# Changes to a minibinder against ribosomal protein eS24

The target was small ribosomal subunit protein eS24 from Methanococcus aeolicus: MEIKITSDRANPLLHRREVKFIANYDGTTPSVNEIKMKITAMLNADKSLTIVDSICQEYGNTESLGYVKIYDDEKSMNLFEKKSVLEKNKIEEAETTEEDGE

The starting binder was a 94-residue minibinder: SAELKRFVGRILDVNQAILEIIKRVKKRGYMLKSERRSLERYLRKTYRFYRRAKEFLAEAIALGESEDYIDTIKEIIEKLKQMARRVRRVLANN

Computed backbone of the complex, before any changes:
Amino acid sequence: MEIKITSDRANPLLHRREVKFIANYDGTTPSVNEIKMKITAMLNADKSLTIVDSICQEYGNTESLGYVKIYDDEKSMNLFEKKSVLEKNKIEEAETTEEDGE
Amino acid sequence: SAELKRFVGRILDVNQAILEIIKRVKKRGYMLKSERRSLERYLRKTYRFYRRAKEFLAEAIALGESEDYIDTIKEIIEKLKQMARRVRRVLANN
């Protein structure tokens, strides 16, 4: 999977960096976690403060347009992100299975 | 604007305090009188923040600020509405 950053904008009022990109891949559309891992490695960003907001597959192509928000701190992320988006990003990030019966 | 940055900082602090109270209430299973009073104070603060944020929006529009800057203020306003709604729901359910 290859990622090309098409826009990288600071929003200091919201304590975040707003990044748009194009992902090129073979086969199935990448998961949120795969995109998050690649983006954070490319930008030297904290994975736990990075929210994949949207991924839109282009019709008839092996590429997707995406939007990622990288927060300065957890407090800002918790205020500005919807709970459902936070939960979706947490679930895909937590690949380890923990026993519920503990 | 330094004033707007400081304003957002106060919103962040209030939101964090609200979330901490909600967490304690959920873990305990009931709300203390002191917690109810604190949430009521924070709800009033949230309403004041909302009104101030609308003033920031009106000023930004009047000064012809960028669309990105105006959209940022609109996002702040929407989150303040969500904060108030959350507090009202928690108070109503306890």

The site combined the target's strand residues R9, N11, H15 and R16, its loop residues L13 and L14, and a helical stretch including K75, S76, L79 and F80. The binder met this surface with helices 1 and 3.

All structures and binding outcomes here were computed, and none was measured. Each round changed the best design so far, called the parent, and was compared with it.

## Round 1: L12→I/E20→D

In binder helix 1, L12 rested against target H15, K75, S76 and L79, while E20 had no lasting contact. With L12→I/E20→D on the binder, predicted binding went up, and this became the parent.

I12 kept target H15, K75 and S76 but left L79. Binder Q16 gained a hydrogen bond to target N78 and binder E75 met target F80, while binder D68 stopped packing against target R9. Isoleucine may have seated the helix better, though this round did not separate the changes.

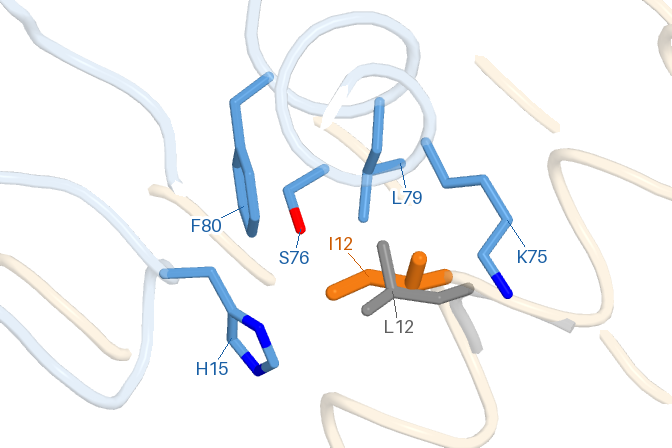
Binder L12→I, with the old side chain gray, the new one orange, and target H15, K75, S76, L79 and F80 blue. In every panel, a dashed line is a polar contact in that particular model; the text counts only contacts that most of the models share.

## Round 2: I12→F

Binder I12 lay against target H15, K75 and S76. Judged against the parent, I12→F conferred diminished predicted binding and was dropped.

F12 reached target L79 and F80 but left K75, and the pose shifted. Binder Q16 lost target K75 and N78, and binder I11 lost target L79. The bulky ring probably displaced its neighbours on helix 1.

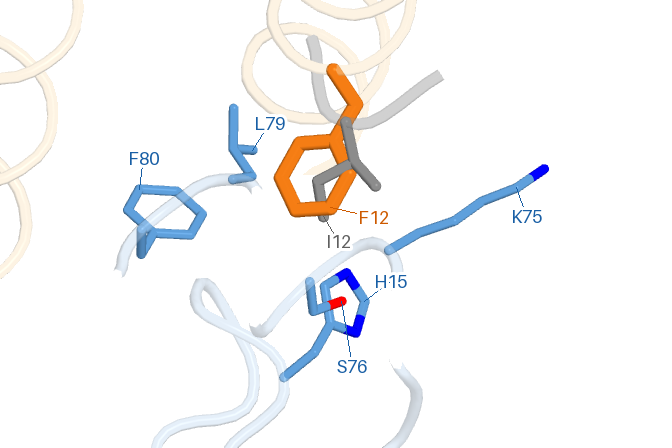
Binder I12→F beside target H15, K75, S76, L79 and F80.

## Round 3: I12→L/D13→E

Binder I12 touched target H15, K75 and S76, and the adjacent D13 only grazed that lysine. For the binder carrying I12→L/D13→E, modelled association was strongly disfavored, so the parent stayed.

L12 exchanged target K75 for L79, and E13 found no steady partner. Binder Q16 and L19 both lost their hold on target N78. Helix 1 may have sat less well, through either change or both.

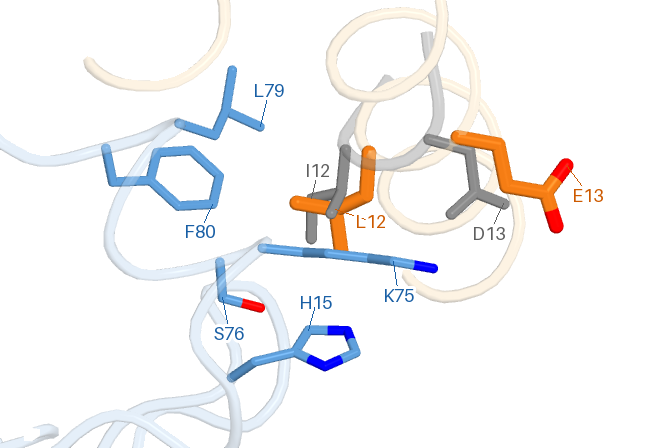
Binder I12→L/D13→E with target H15, K75, S76, L79 and F80.

## Round 4: T72→S

In binder helix 3, T72 leaned on target loop residues L13 and L14. T72→S improved predicted binding greatly and was carried forward.

S72 kept target L14 and hydrogen-bonded to target N11, as T72 had in the starting design. Binder I76 also reached target F80. Serine retains threonine's hydroxyl without its methyl group, which plausibly left room to form the bond and settle the helix.

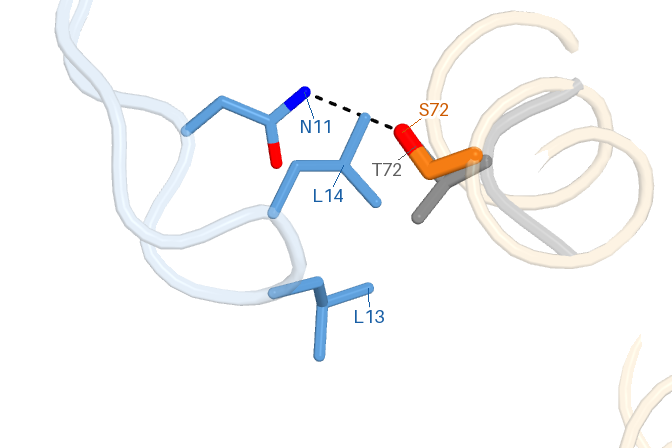
Binder T72→S near target N11, L13 and L14.

## Round 5: E3→A/I76→V

Binder E3, early in helix 1, made no sustained contact, while I76 in helix 3 touched target L14 and F80. Placed in the parent, E3→A/I76→V seemed inconsequential for predicted binding and was not kept.

A3 stayed free, and the shorter V76 retained only target F80. New contacts from binder K5 and V8 to target H15, and from binder S72 to target L13, may have offset the loss.

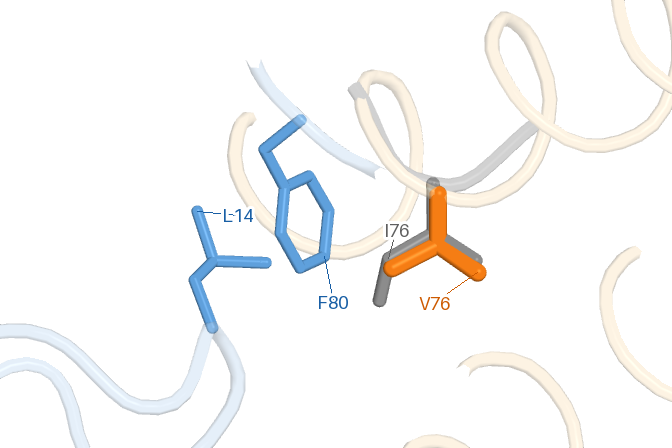
Binder I76→V with target L14 and F80.

## Round 6: G9→N/I76→V

Binder G9 in helix 1 brushed target H15, and binder I76 lay against target L14 and F80. With G9→N/I76→V, computed binding rose slightly, and both changes entered the parent.

N9 hydrogen-bonded to target H15, and V76 again kept only target F80. Asparagine supplies a polar side chain that glycine lacks, making it the likelier source of the small gain, although it was not tested alone.

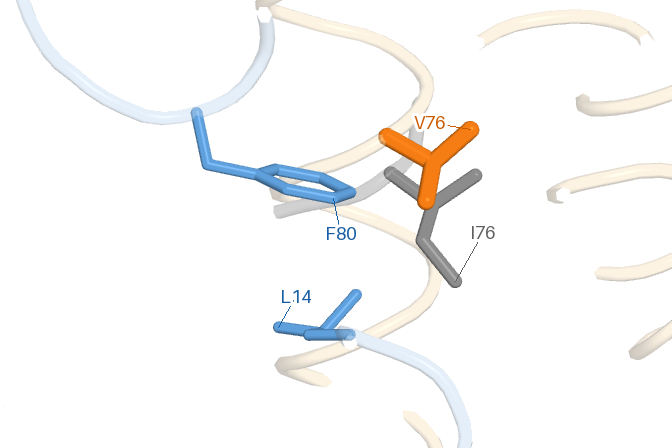
Binder I76→V facing target L14 and F80.

## Round 7: K23→E/E40→K

Neither binder K23 in helix 1 nor E40 in helix 2 touched the target consistently. Relative to the parent, K23→E/E40→K conferred essentially no change in predicted binding and was set aside.

Neither replacement engaged the target, so these charge reversals probably lay too far out to matter.

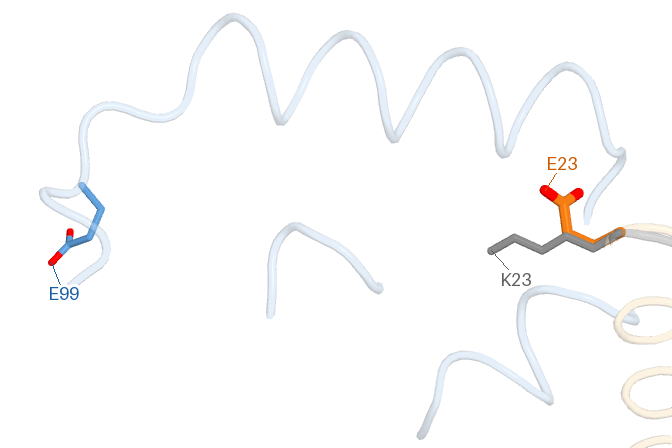
Binder K23→E shown with target E99.

## Round 8: I12→L/L19→E

Binder I12 contacted target H15, K75 and S76, while L19, farther along helix 1, rested on target N78 and E102. With I12→L/L19→E, predicted association was heavily disfavored, and the parent was retained.

L12 added target L79, E19 lost contact, and binder Q16 lost its bond to target N78. Binder K23 and K27 reached target E102 without rescuing the design. A carboxylate near that acidic residue may have been repelled, but the leucine could also have contributed.

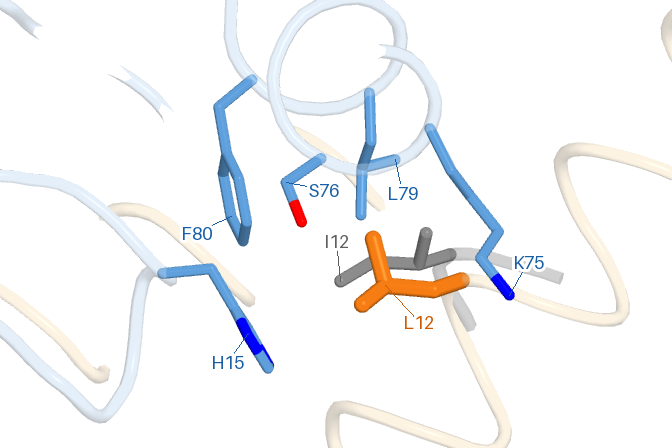
Binder I12→L among target H15, K75, S76, L79 and F80.

## Round 9: I22→V

Binder I22 in helix 1 touched E102, the target's last residue. I22→V tended to leave predicted binding alone and was not adopted.

The smaller V22 no longer reached the target. Packing against a chain end, often a mobile region, was presumably worth little.

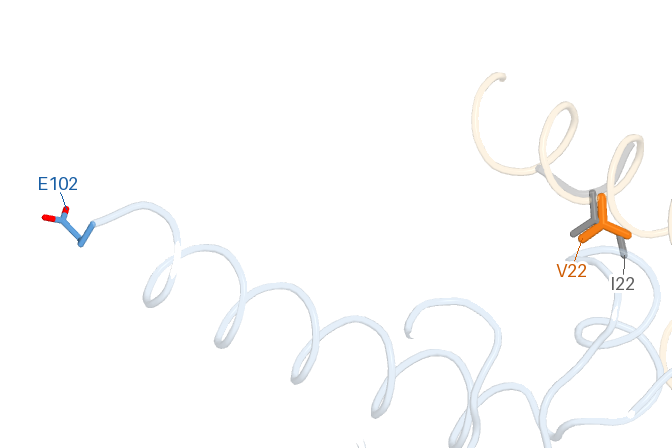
Binder I22→V with target E102.

## Round 10: L19→K/K79→F

Binder L19 met target N78 and E102. In helix 3, binder K79 lay along target L79 and F80 and hydrogen-bonded to the latter's backbone. L19→K/K79→F appeared highly unfavorable to modelled binding and was discarded.

K19 only skimmed target N78, and F79 kept the packing but could not make the hydrogen bond. Target F80 traded binder E75 and V76 for V8 and I12, and binder Q16 lost its bond to target N78. The missing polar anchors offered a likely explanation, with neither change isolated.

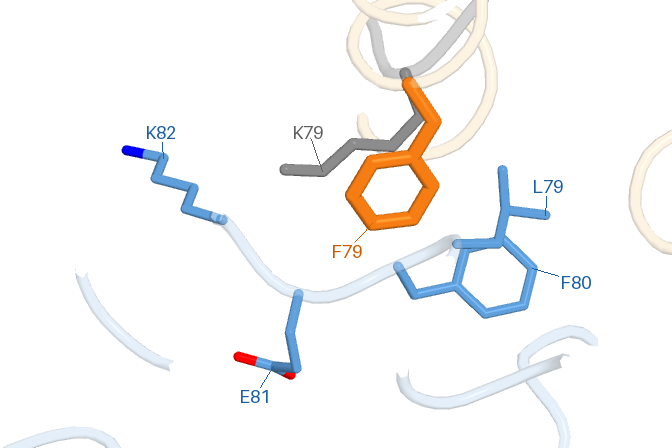
Binder K79→F beside target L79, F80, E81 and K82.

## Round 11: I12→L/K23→E

Binder I12 sat against target H15, K75 and S76, whereas binder K23 had no regular partner. With I12→L/K23→E, predicted binding went down, and the parent stood.

L12 swapped target S76 for L79, and E23 remained unengaged. Since K23→E had belonged to a neutral pair in round 7, leucine was the more probable cause.

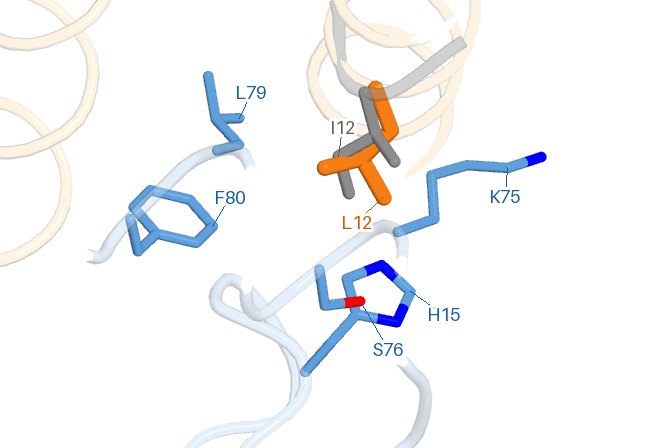
Binder I12→L near target H15, K75, S76, L79 and F80.

## Round 12: L19→R

Binder L19 packed against target N78 and E102. Compared with the parent, L19→R conferred no appreciable change in expected binding and was not carried forward.

R19 kept target N78, perhaps because arginine's long aliphatic stem could stand in for leucine. Binder K23 came near the like-charged target K90 with no evident net cost.

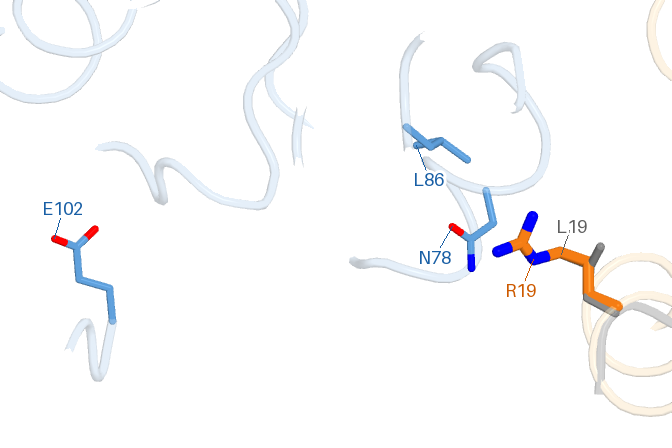
Binder L19→R with target N78, L86 and E102.

## Round 13: I12→L

Binder I12 was nestled against target H15, K75 and S76. For the binder carrying I12→L alone, computed association was disfavored, and the parent remained.

L12 touched target K75 and L79, giving up H15 and S76. This isolated a cost for leucine. The two side chains are isomers, so shape probably mattered, with isoleucine's branch near the backbone better suiting this surface.

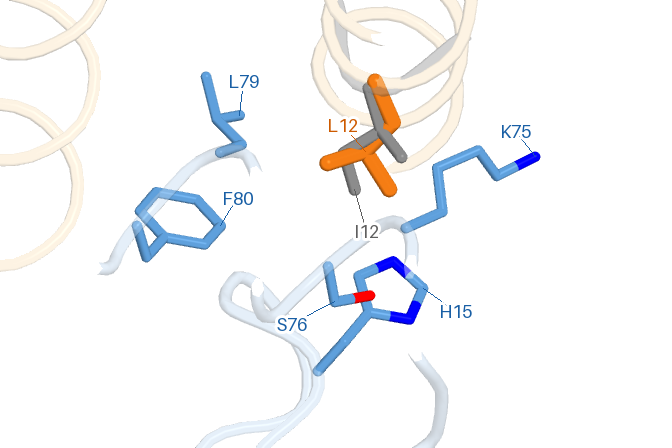
Binder I12→L against target H15, K75, S76, L79 and F80.

## Round 14: I12→N/K79→L

Binder I12 touched target H15, K75 and S76, and binder K79 held target L79 and F80, including the backbone hydrogen bond. I12→N/K79→L worsened predicted binding sharply and was dropped.

No reliable placement of the binder emerged, so contacts could not explain the result. Chemically, the pair removed a hydrophobic side chain from helix 1 and a hydrogen-bond donor from helix 3, possibly loosening both.

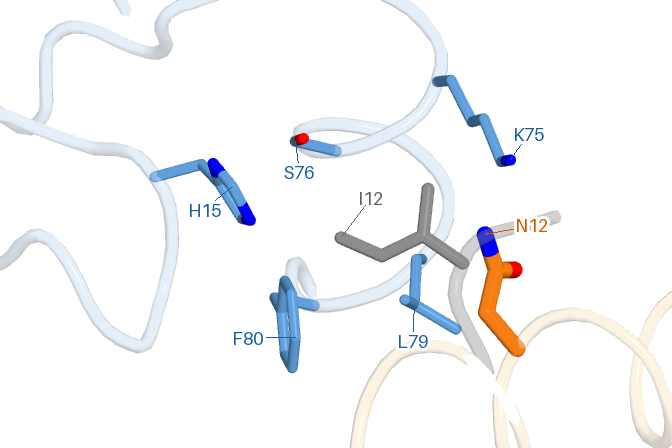
Binder I12→N with target H15, K75, S76, L79 and F80.

## Round 15: N9→E/L19→H

Binder N9 hydrogen-bonded to target H15, and binder L19 lay on target N78 and E102. In the parent, N9→E/L19→H seemed unfavorable to predicted binding and was not kept.

E9 scarcely reached target H15, and H19 only grazed target N78. Binder R86 and R89 approached the likewise positive target K83. Weaker helix 1 contacts probably contributed, though each change's share was unclear.

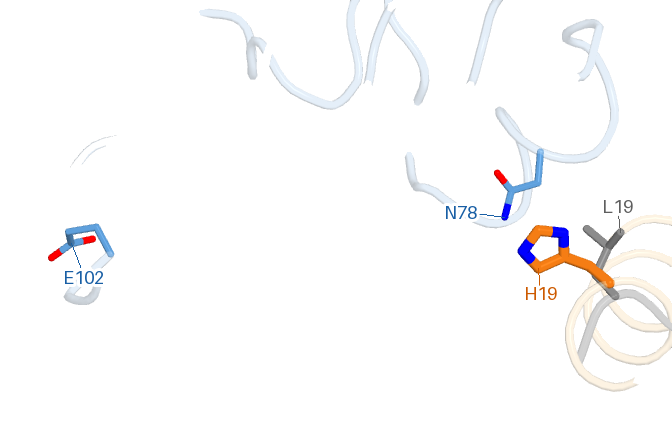
Binder L19→H near target N78 and E102.

## Round 16: K26→N/S72→H

Binder K26 in helix 1 had no stable contact, while S72 bonded to target N11 and touched target L14. With K26→N/S72→H, modelled binding fell, leaving the parent in place.

N26 stayed free and H72 kept serine's partners, but binder V76 lost target F80. The larger ring may have propped helix 3 away, consistent with serine outperforming threonine, although an effect of K26→N was not excluded.

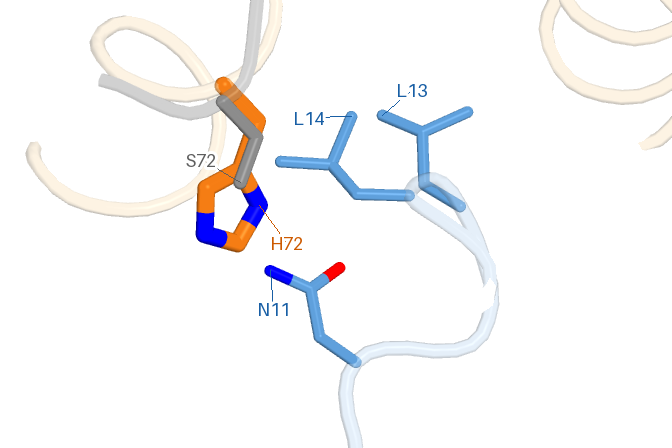
Binder S72→H beside target N11, L13 and L14.

## Round 17: E75→W

Binder E75 in helix 3 formed a salt bridge with target R16 and touched target F80. Against the parent, E75→W conferred weaker predicted binding and was rejected.

W75 lay against target L14 and K82 and hydrogen-bonded to the backbone of target F80, while binder K79 lost its own bond there. The added packing apparently did not repay the loss of that bond and the salt bridge.

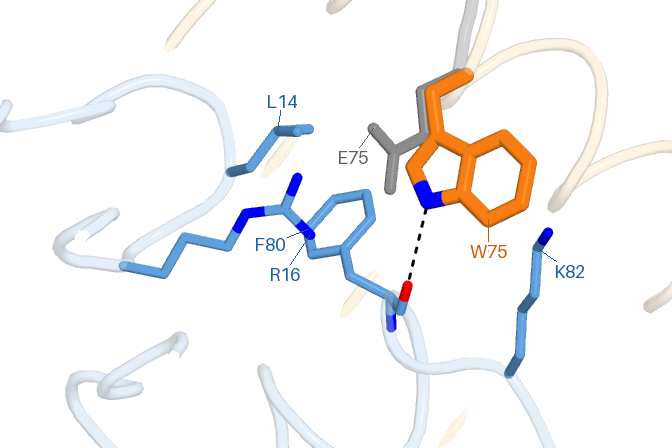
Binder E75→W, with the old binder laid onto the new pose, beside target L14, R16, F80 and K82.

## The final design and what the target wants

The best design came from round 6, carried G9→N/L12→I/E20→D/T72→S/I76→V, and was predicted to bind far better than the start.

Its sequence was: SAELKRFVNRIIDVNQAILDIIKRVKKRGYMLKSERRSLERYLRKTYRFYRRAKEFLAEAIALGESEDYIDSIKEVIEKLKQMARRVRRVLANN

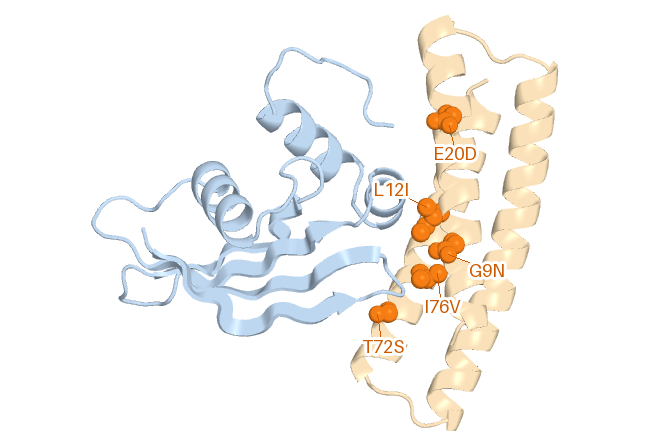
The whole final complex, with the target pale blue, the binder pale orange and side chains that differ from the start as orange spheres.

On binder helix 1, the predictions favored isoleucine at position 12 against target H15, K75 and S76, accompanied by hydrogen bonds from binder Q16 to target N78 and, more tentatively, binder N9 to target H15. Position 19 accepted leucine or arginine against target N78.

On helix 3, they favored a small hydroxyl side chain at 72 for target N11, glutamate at 75 for target R16, valine or isoleucine at 76 for target F80, and lysine at 79 for that residue's backbone. Binder L4 and V8 covered target L13, and binder I11, N15 and M83 surrounded target L79. These positions were never varied, nor was binder D68, which paired with target R9.

The predictions argued against leucine or phenylalanine at binder position 12, threonine at 72 and tryptophan at 75. Asparagine at 12, histidine at 72, hydrophobic residues at 79, and glutamate, lysine or histidine at 19 also fared poorly, though only in paired changes. Binder positions 3, 22, 23 and 40 appeared tolerant. Overall, the predictions favored compact side chains and preserved polar contacts over added bulk.